# Mutating a minibinder against a YdhG-like protein

The target is a YdhG-like domain-containing protein from Alphaproteobacteria.

Target sequence: MTDPLADPPFIDPQVARRFAEFPVELRAGLLELRAMIFAVAARLPEIGRIEETLKWGQPAYLTPETKAGSTLRLGMPKTGGFAIYAHCQSRIIPTFRDRFPQDFTYEGNRAVLFEPGAALPEDKLSFLIAHALRYHLRQSRAS

Starting binder: SYRAVLRRLMRVVDPDGLDEETIDAFNVVEDAARDADEATKERIAGLFERAVEHARAGRTEEFRAVLAQLQ

Predicted structure:
């Protein structure tokens, strides 16, 4: 059973089912990260529509109209807890780590890791999310 | 579009069959192929389809061998 109070509501039933399959102790944090992704996206009209889908069975967040973003994924690392993942060859995780080297736990250049029940500071995590969602924009990269 | 086709293929992969290191490698190849010519994109799409088949069957070593052809 998916969380009927998810904000925003799920559109893709396969994504909703994946969230319902996460262990209950991790699900609230993953839903909170999900809400942050949509909240940041709503403040970035230049990225167009955000699409929520599955990549490799994990909730994934893309910008198919503009291709502005680098894909974010949500999931469970093998070490336990939950995580937000970015493309490992991007500067997304390294830049965030340079800005907040002691505020979060990192896995290589691919993830920010969280323990069950961890506080999720939206002001700081919005930096990560906005960087990812705007990653390929021409004006920000001269590309 | 090429990206849309790849996204659809990836939706069928059982997440329990892949670790994050393997997913990272696949995503690196996918991103590198964004601007590739059509012949390269078709070869990569074919390799992705075989990789997905191995992953769904739990053939992890065969899956990684296919991905190695992309690196």
């Amino acid at each position: 059973m998916t969380d009927p109070l998810a904000d925003p509501p799920f559109i893709d039933p396969q994504v909703a089912r994946r969230f319902a399959e996460f262990p209950v102790e991790l699900r609230a944090g993953l839903l909170e990260l999900r809400a942050m992704i949509f909240a940041v996206a709503a403040r970035l009209p230049e990225i167009g529509r955000i699409e929520e889908t599955l990549k490799w069975g994990q909730p994934a967040y893309l910008t198919p109209e503009t291709k502005a973003g680098s894909t974010l994924r949500l999931g469970m690392p093998k070490t336990g807890g939950f995580a937000i993942y970015a493309h490992c060859q991007s500067r997304i995780i390294p830049t965030f780590r340079d800005r907040f080297p002691q505020d979060f736990t990192y896995e290589g250049n691919r993830a920010v890791l969280f323990e069950p029940g961890a506080a999720l500071p939206e002001d700081k995590l919005s930096f990560l999310i906005a960087h990812a969602l705007r990653y390929h924009l021409r004006q920000s990269r001269a590309s | 579009s090429y990206r849309a086709v790849l996204r659809r293929l990836m939706r069928v992969v059982d997440p329990d069959g892949l670790d994050e290191e393997t997913i990272d490698a696949f995503n690196v190849v996918e991103d590198a192929a964004r601007d590739a010519d059509e012949a390269t994109k078709e070869r990569i799409a074919g390799l992705f389809e075989r990789a997905v088949e191995h992953a769904r069957a739990g053939r992890t070593e065969e899956f990684r061998a296919v991905l190695a052809q992309l690196q």

Every structure and outcome here is computed, and none is measured.

## Step 1: D31E

D31E lengthens an acidic side chain in the binder's second helix, where D31 rests against target H87. According to the structural model, binding is essentially unaffected. E31 keeps that contact and hydrogen bonds to target H136, but binder E20 trades its links to target Q58 and R73 for one to Y85, perhaps offsetting the gain. The starting design remains the parent, which only an improved variant replaces.

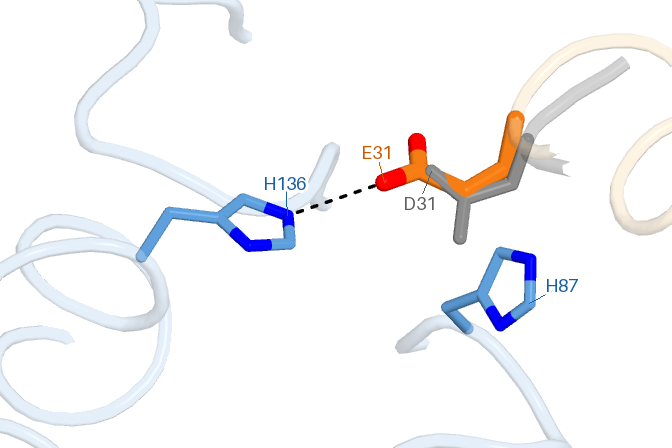
D31E beside target H87 and H136, with the old side chain gray, the new one orange and target residues blue. Only one of the repeated predictions is pictured each time, with dashes for its possible hydrogen bonds; the discussion ignores those that don't recur across predictions.

## Step 2: I23F and N27D

Binder I23 touches target W56, and binder N27 forms a backbone hydrogen bond with target H87. In summary, I23F with N27D is a predicted setback. The variant has no reliable placement, so the effects of added bulk and added charge cannot be told apart.

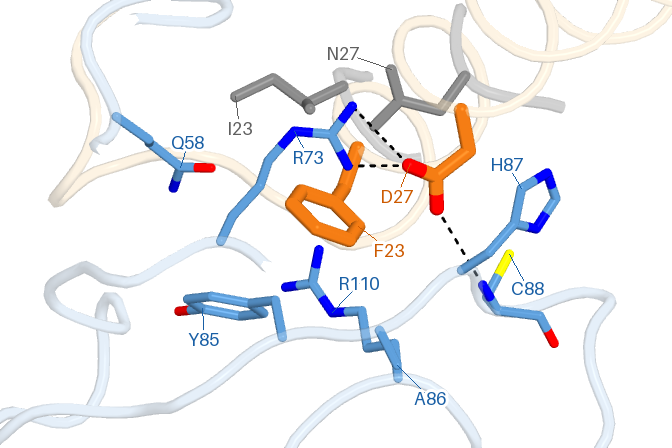
I23F and N27D near target Q58, R73, Y85 and H87.

## Step 3: V13N

V13N puts an amide in a binder loop where valine contacts target W56. Judged against the parent, it probably diminishes predicted binding. The new contacts are uncertain, but a polar group may be a poor neighbor for the indole ring.

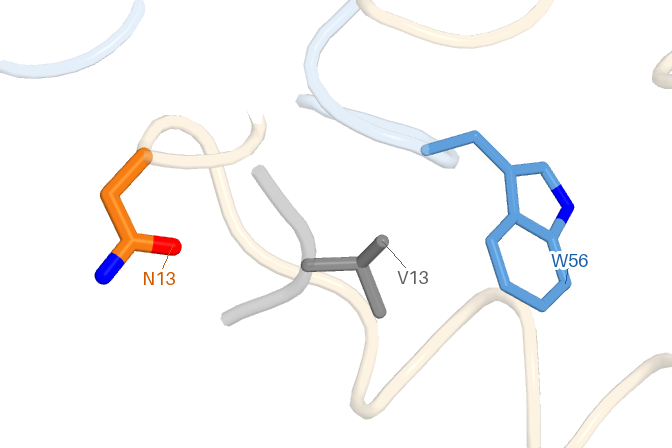
V13N overlaid on the parent's pose, beside target W56.

## Step 4: R34H

R34H replaces a binder arginine that lies against target H136 and hydrogen bonds to it. Predicted affinity goes down. No dependable pose emerges, though histidine may be too short to preserve the interaction.

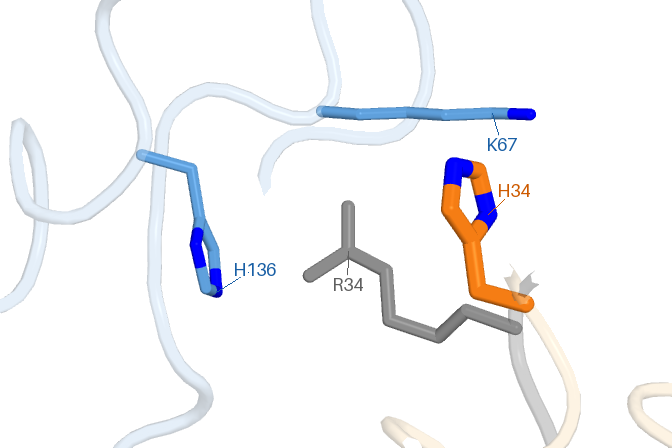
R34H overlaid on the parent's pose, near target K67 and H136.

## Step 5: F26L

F26L exchanges the binder's aromatic contact with target W56 for an aliphatic side chain. According to the structural model, binding increases, and the variant becomes the parent. L26 still meets target W56, while binder M10 gains a backbone hydrogen bond with target G57 and binder L18 leaves W56 for target K78. The smaller residue plausibly lets the binder settle more favorably around the tryptophan.

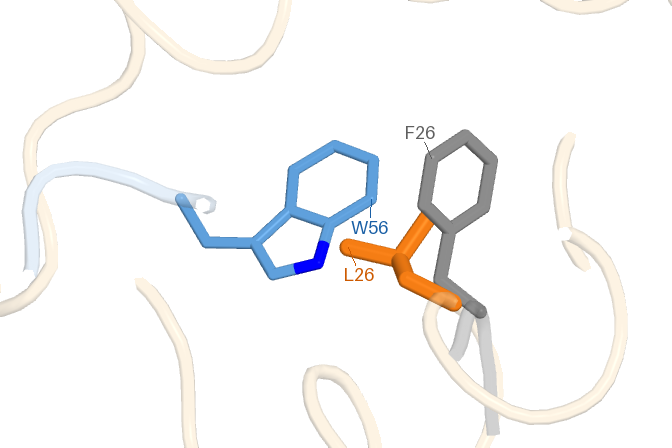
F26L beside target W56.

## Step 6: N27W and D31E

Binder N27 hydrogen bonds to target W56 and has a backbone hydrogen bond with target H87, which binder D31 also touches. N27W with D31E amounts to a predicted improvement, and both mutations are carried forward.

W27 lies against target K55, W56, A60, T71 and R73 and hydrogen bonds to Q58. E31 keeps the H87 contact and hydrogen bonds to target S70, H136 and the T71 backbone. Since D31E alone is neutral in step 1, the broad indole surface may supply much of the gain, although the parent differs and the mutations could cooperate.

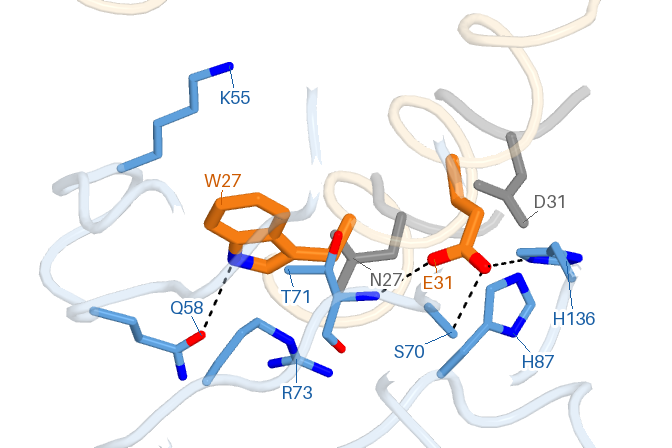
N27W and D31E among target K55, Q58, S70, T71, R73, H87 and H136.

## Step 7: D24G and L26F

Binder D24 forms a salt bridge with target R73 and touches C88 and R110, while binder L26 meets target W56. Relative to the parent, D24G with L26F greatly diminishes predicted binding. The complex cannot be modelled with confidence. Either mutation could contribute: glycine removes a charge and favors helices poorly, and phenylalanine reverses step 5.

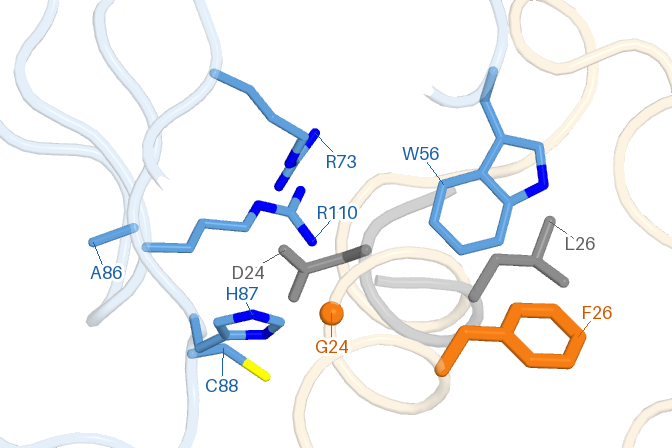
D24G and L26F near target W56, R73, C88 and R110.

## Step 8: W27D

W27D places a small acid where the binder's indole covers the target patch around K55 and R73. Predicted affinity falls. D27 forms salt bridges with both and hydrogen bonds to target W56, while binder P15 loses its W56 contact. Charge pairing apparently cannot replace broad packing here.

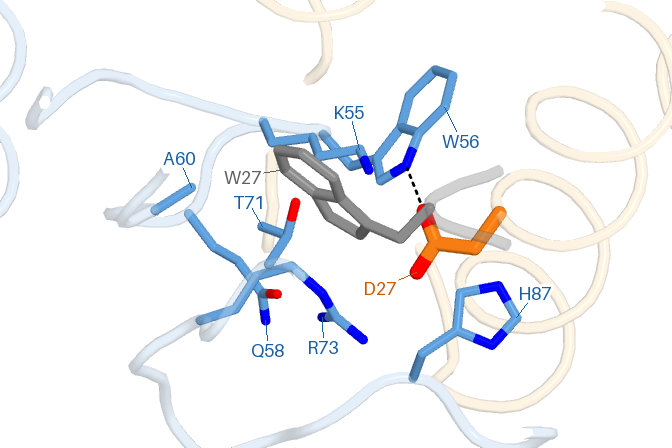
W27D among target K55, W56, Q58 and R73.

## Step 9: L26Q

L26Q substitutes glutamine for the binder leucine that adjoins target W56. In the structural model, binding decreases sharply. No trustworthy pose is available, but the results with phenylalanine, leucine and glutamine suggest that this position needs both moderate size and nonpolar character.

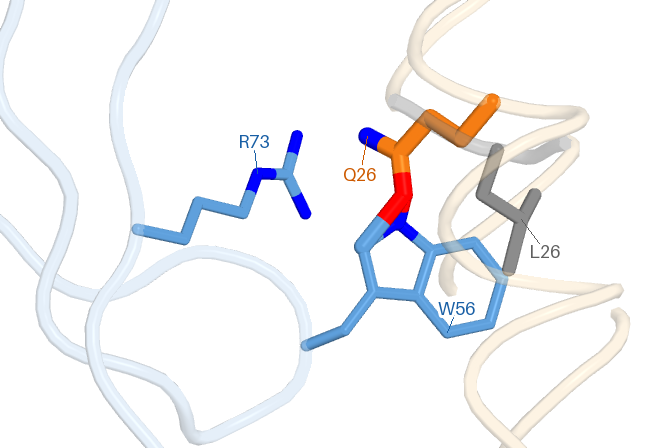
L26Q near target W56 and R73.

## Step 10: P15F

P15F alters a binder loop whose proline sits against target W56 and G57. The prediction is a major setback. The bound arrangement is uncertain; the loop may need proline's rigidity or lack room for a phenyl ring.

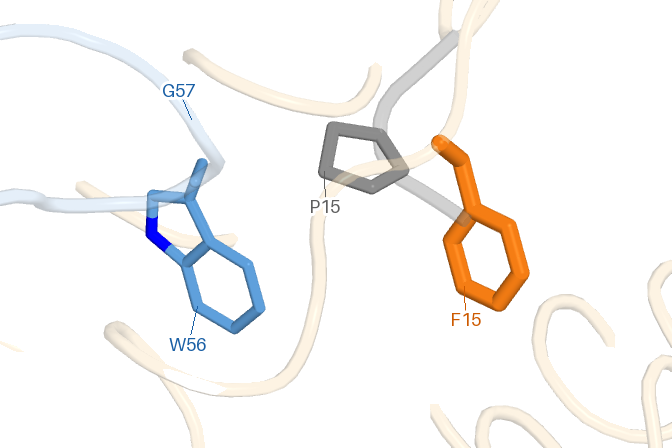
P15F beside target W56 and G57.

## Step 11: L6M and W27Y

L6, in the binder's first helix, touches target W56, and binder W27 spans the patch described in step 6. Judged against the parent, L6M with W27Y confers no clear change in predicted binding, and neither is kept. M6 still reaches target W56, and Y27 retains target K55, W56, T71 and R73. Conserved hydrophobic and aromatic character likely explains the tolerance.

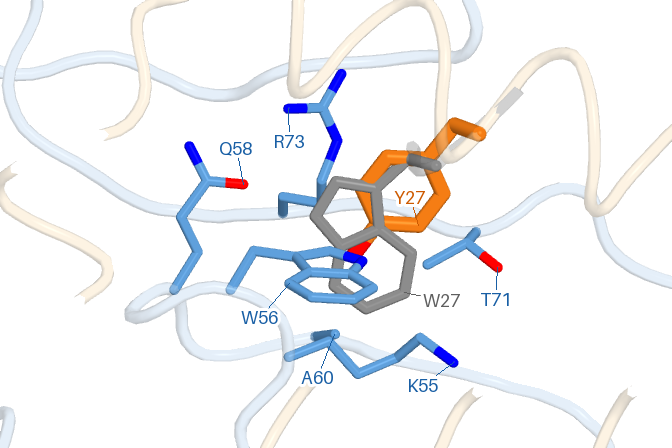
W27Y among target K55, W56, T71 and R73.

## Step 12: E21Q and E31S

Binder E21 forms a salt bridge with target R110, and binder E31 hydrogen bonds to target S70, T71 and H136. Predicted affinity for the E21Q and E31S variant drops steeply. Losing either acid could be responsible, and there is no reliable structure to distinguish them.

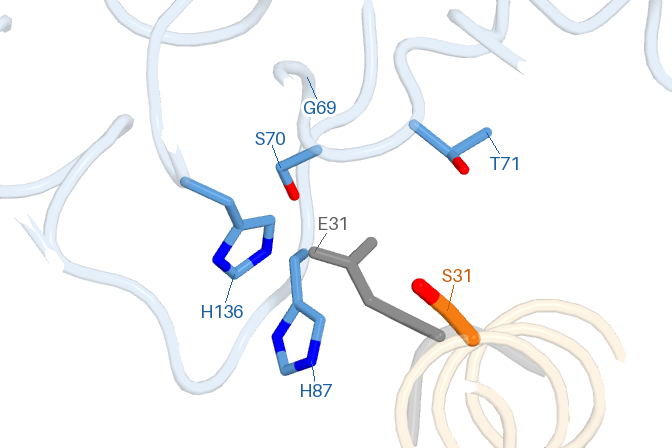
E31S overlaid on the parent's pose, near target S70, T71, H87 and H136.

## Step 13: L6F

L6F introduces a ring where the binder's leucine contacts target W56. According to the structural model, binding weakens greatly. The new contacts are unresolved, but a rigid ring may crowd a space that accepts leucine and, in step 11, flexible methionine.

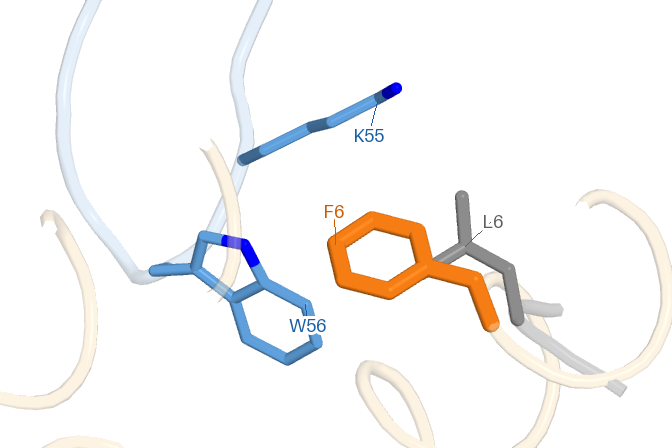
L6F overlaid on the parent's pose, beside target K55 and W56.

## Step 14: K41R

K41R lies in the binder's third helix, where lysine makes no persistent target contact. The computed result is an improvement, and R41 joins the parent. Arginine makes no persistent contact either, so the interface does not explain the gain.

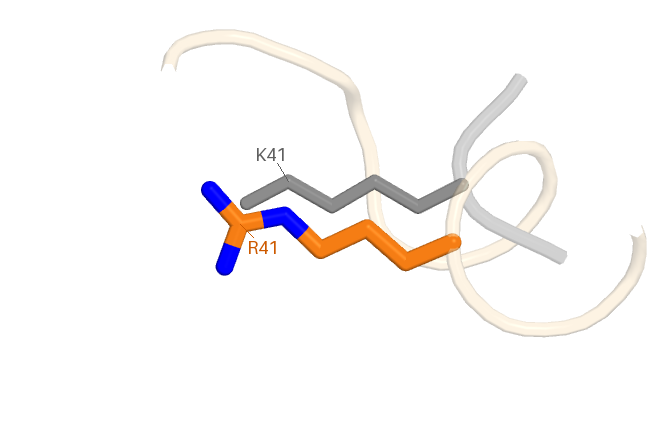
K41R, with no target residue close enough to draw.

## Step 15: V13L and E20Q

Binder V13 touches target W56. Binder E20 pairs with target R110 and hydrogen bonds to the K78 backbone, but sits near the like charge of target E107. Compared with the parent, V13L with E20Q confers much weaker predicted binding. L13 still meets target W56, Q20 rests on target Y85 and R110, and binder E31 loses its packing against target S70. The larger leucine might shift the binder, but this pair does not isolate the cause.

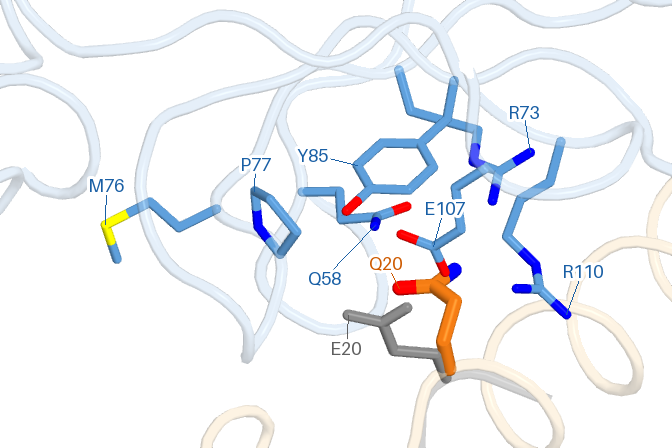
E20Q near target Y85, E107 and R110.

## Step 16: E30D and E31N

Binder E30 forms a salt bridge with target K55 and a hydrogen bond with W56, while binder E31 bonds to target S70, T71 and H136. With E30D and E31N, predicted affinity goes far down. D30 keeps the salt bridge but loses the hydrogen bond, and N31 retains only contact with target H87. The shorter side chains seem unable to reach their hydrogen-bonding partners.

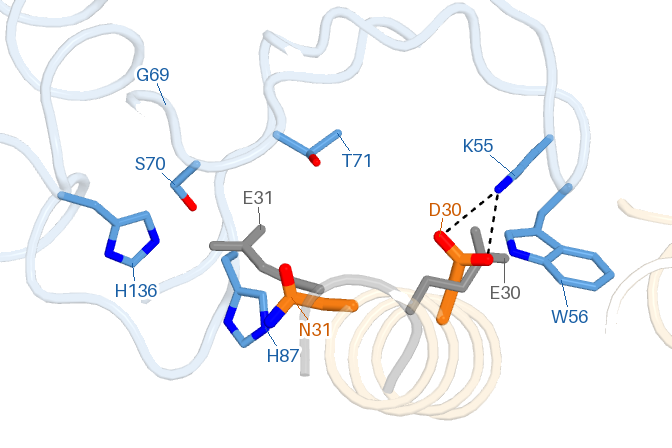
E30D and E31N near target K55, W56, S70, T71, H87 and H136.

## Step 17: D24Y

D24Y replaces the binder aspartate that now pairs with both target R73 and R110. Modelled binding decreases markedly. Y24 contacts target Y85, C88 and R110 and hydrogen bonds to the A86 and C88 backbones. These contacts apparently fail to repay the lost salt bridges.

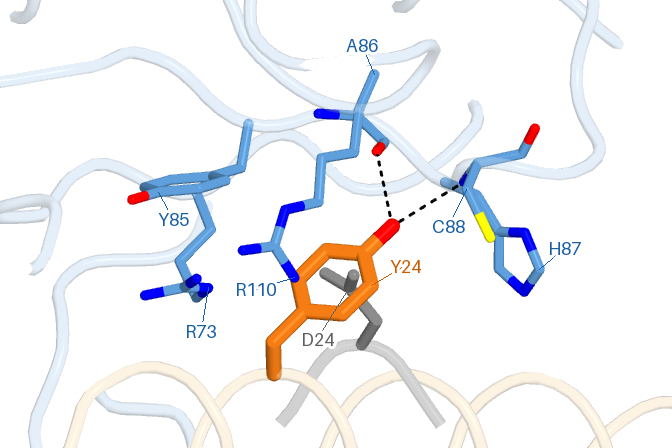
D24Y among target R73, Y85, A86, C88 and R110.

## Step 18: I23Q and R34T

Binder I23 adjoins target W56, while binder R34 touches target K67 and hydrogen bonds to H136 and the G69 backbone. I23Q with R34T is a large predicted setback. The variant cannot be placed reliably; lost hydrophobic contact at 23 and lost reach at 34 are both plausible causes.

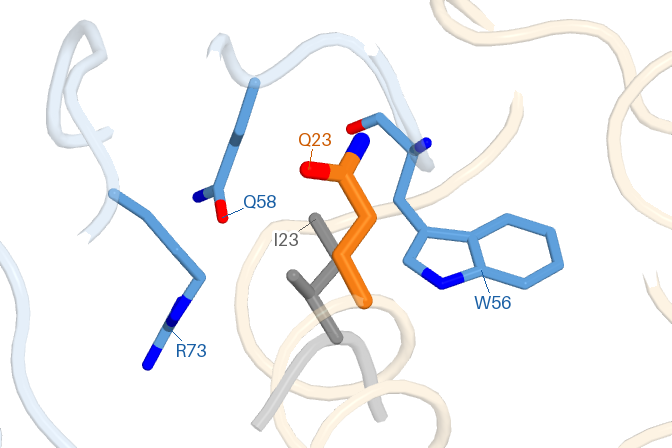
I23Q overlaid on the parent's pose, near target W56, Q58 and R73.

## Step 19: E20Q and D35H

Binder E20 contacts target K78 and R110 close to acidic E107, and binder D35 forms a salt bridge with target K67. Judged against the parent, E20Q with D35H improves predicted binding, and both are kept. Q20 lies against target Y85 and R110, H35 meets target H136, and binder R34 gains a hydrogen bond to target T71.

Relief of repulsion and new packing may both help. Because E20Q also appears in step 15, the opposite outcomes point to the accompanying mutations, and its own effect remains unknown.

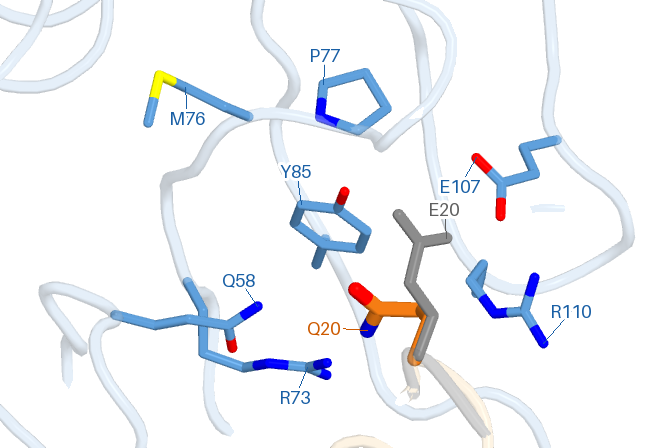
E20Q beside target Y85, E107 and R110.

## The resulting design

The best design carries E20Q, F26L, N27W, D31E, D35H and K41R. It is predicted to bind far better than the start, with a confidently modelled interface.

Final binder: SYRAVLRRLMRVVDPDGLDQETIDALWVVEEAARHADEATRERIAGLFERAVEHARAGRTEEFRAVLAQLQ

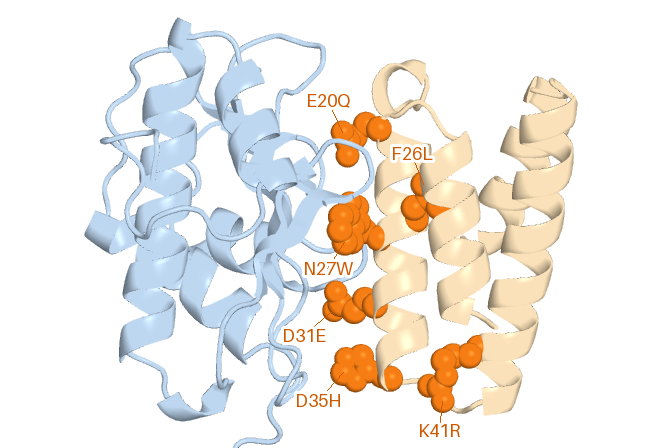
The final complex, with the target pale blue, the binder pale orange and side chains that differ from the start as orange spheres.

## What the target wants from a binder

The predictions favor a closely fitted nonpolar pocket around target W56, built from binder L6, L9, M10, V13, P15, I23 and L26. Phenylalanine is disfavored at 6, 15 and 26, as is a polar amide at 26 and probably at 13. Next to this pocket, binder position 27 suits a broad aromatic side chain lying against target K55 and R73; aspartate does worse despite forming salt bridges.

Around this center, the predictions favor polar groups with the charge and length to meet their partners: binder D24 for target R73 and R110, binder E30 for target K55 and W56, and binder E31 for target S70, T71 and H136, along with a long arginine at 34. Replacing the acid at 24, or shortening 30 and 31 together, is best avoided. Binder Q20 and H35 are favored as a pair, and R41 is favored without any steady target contact.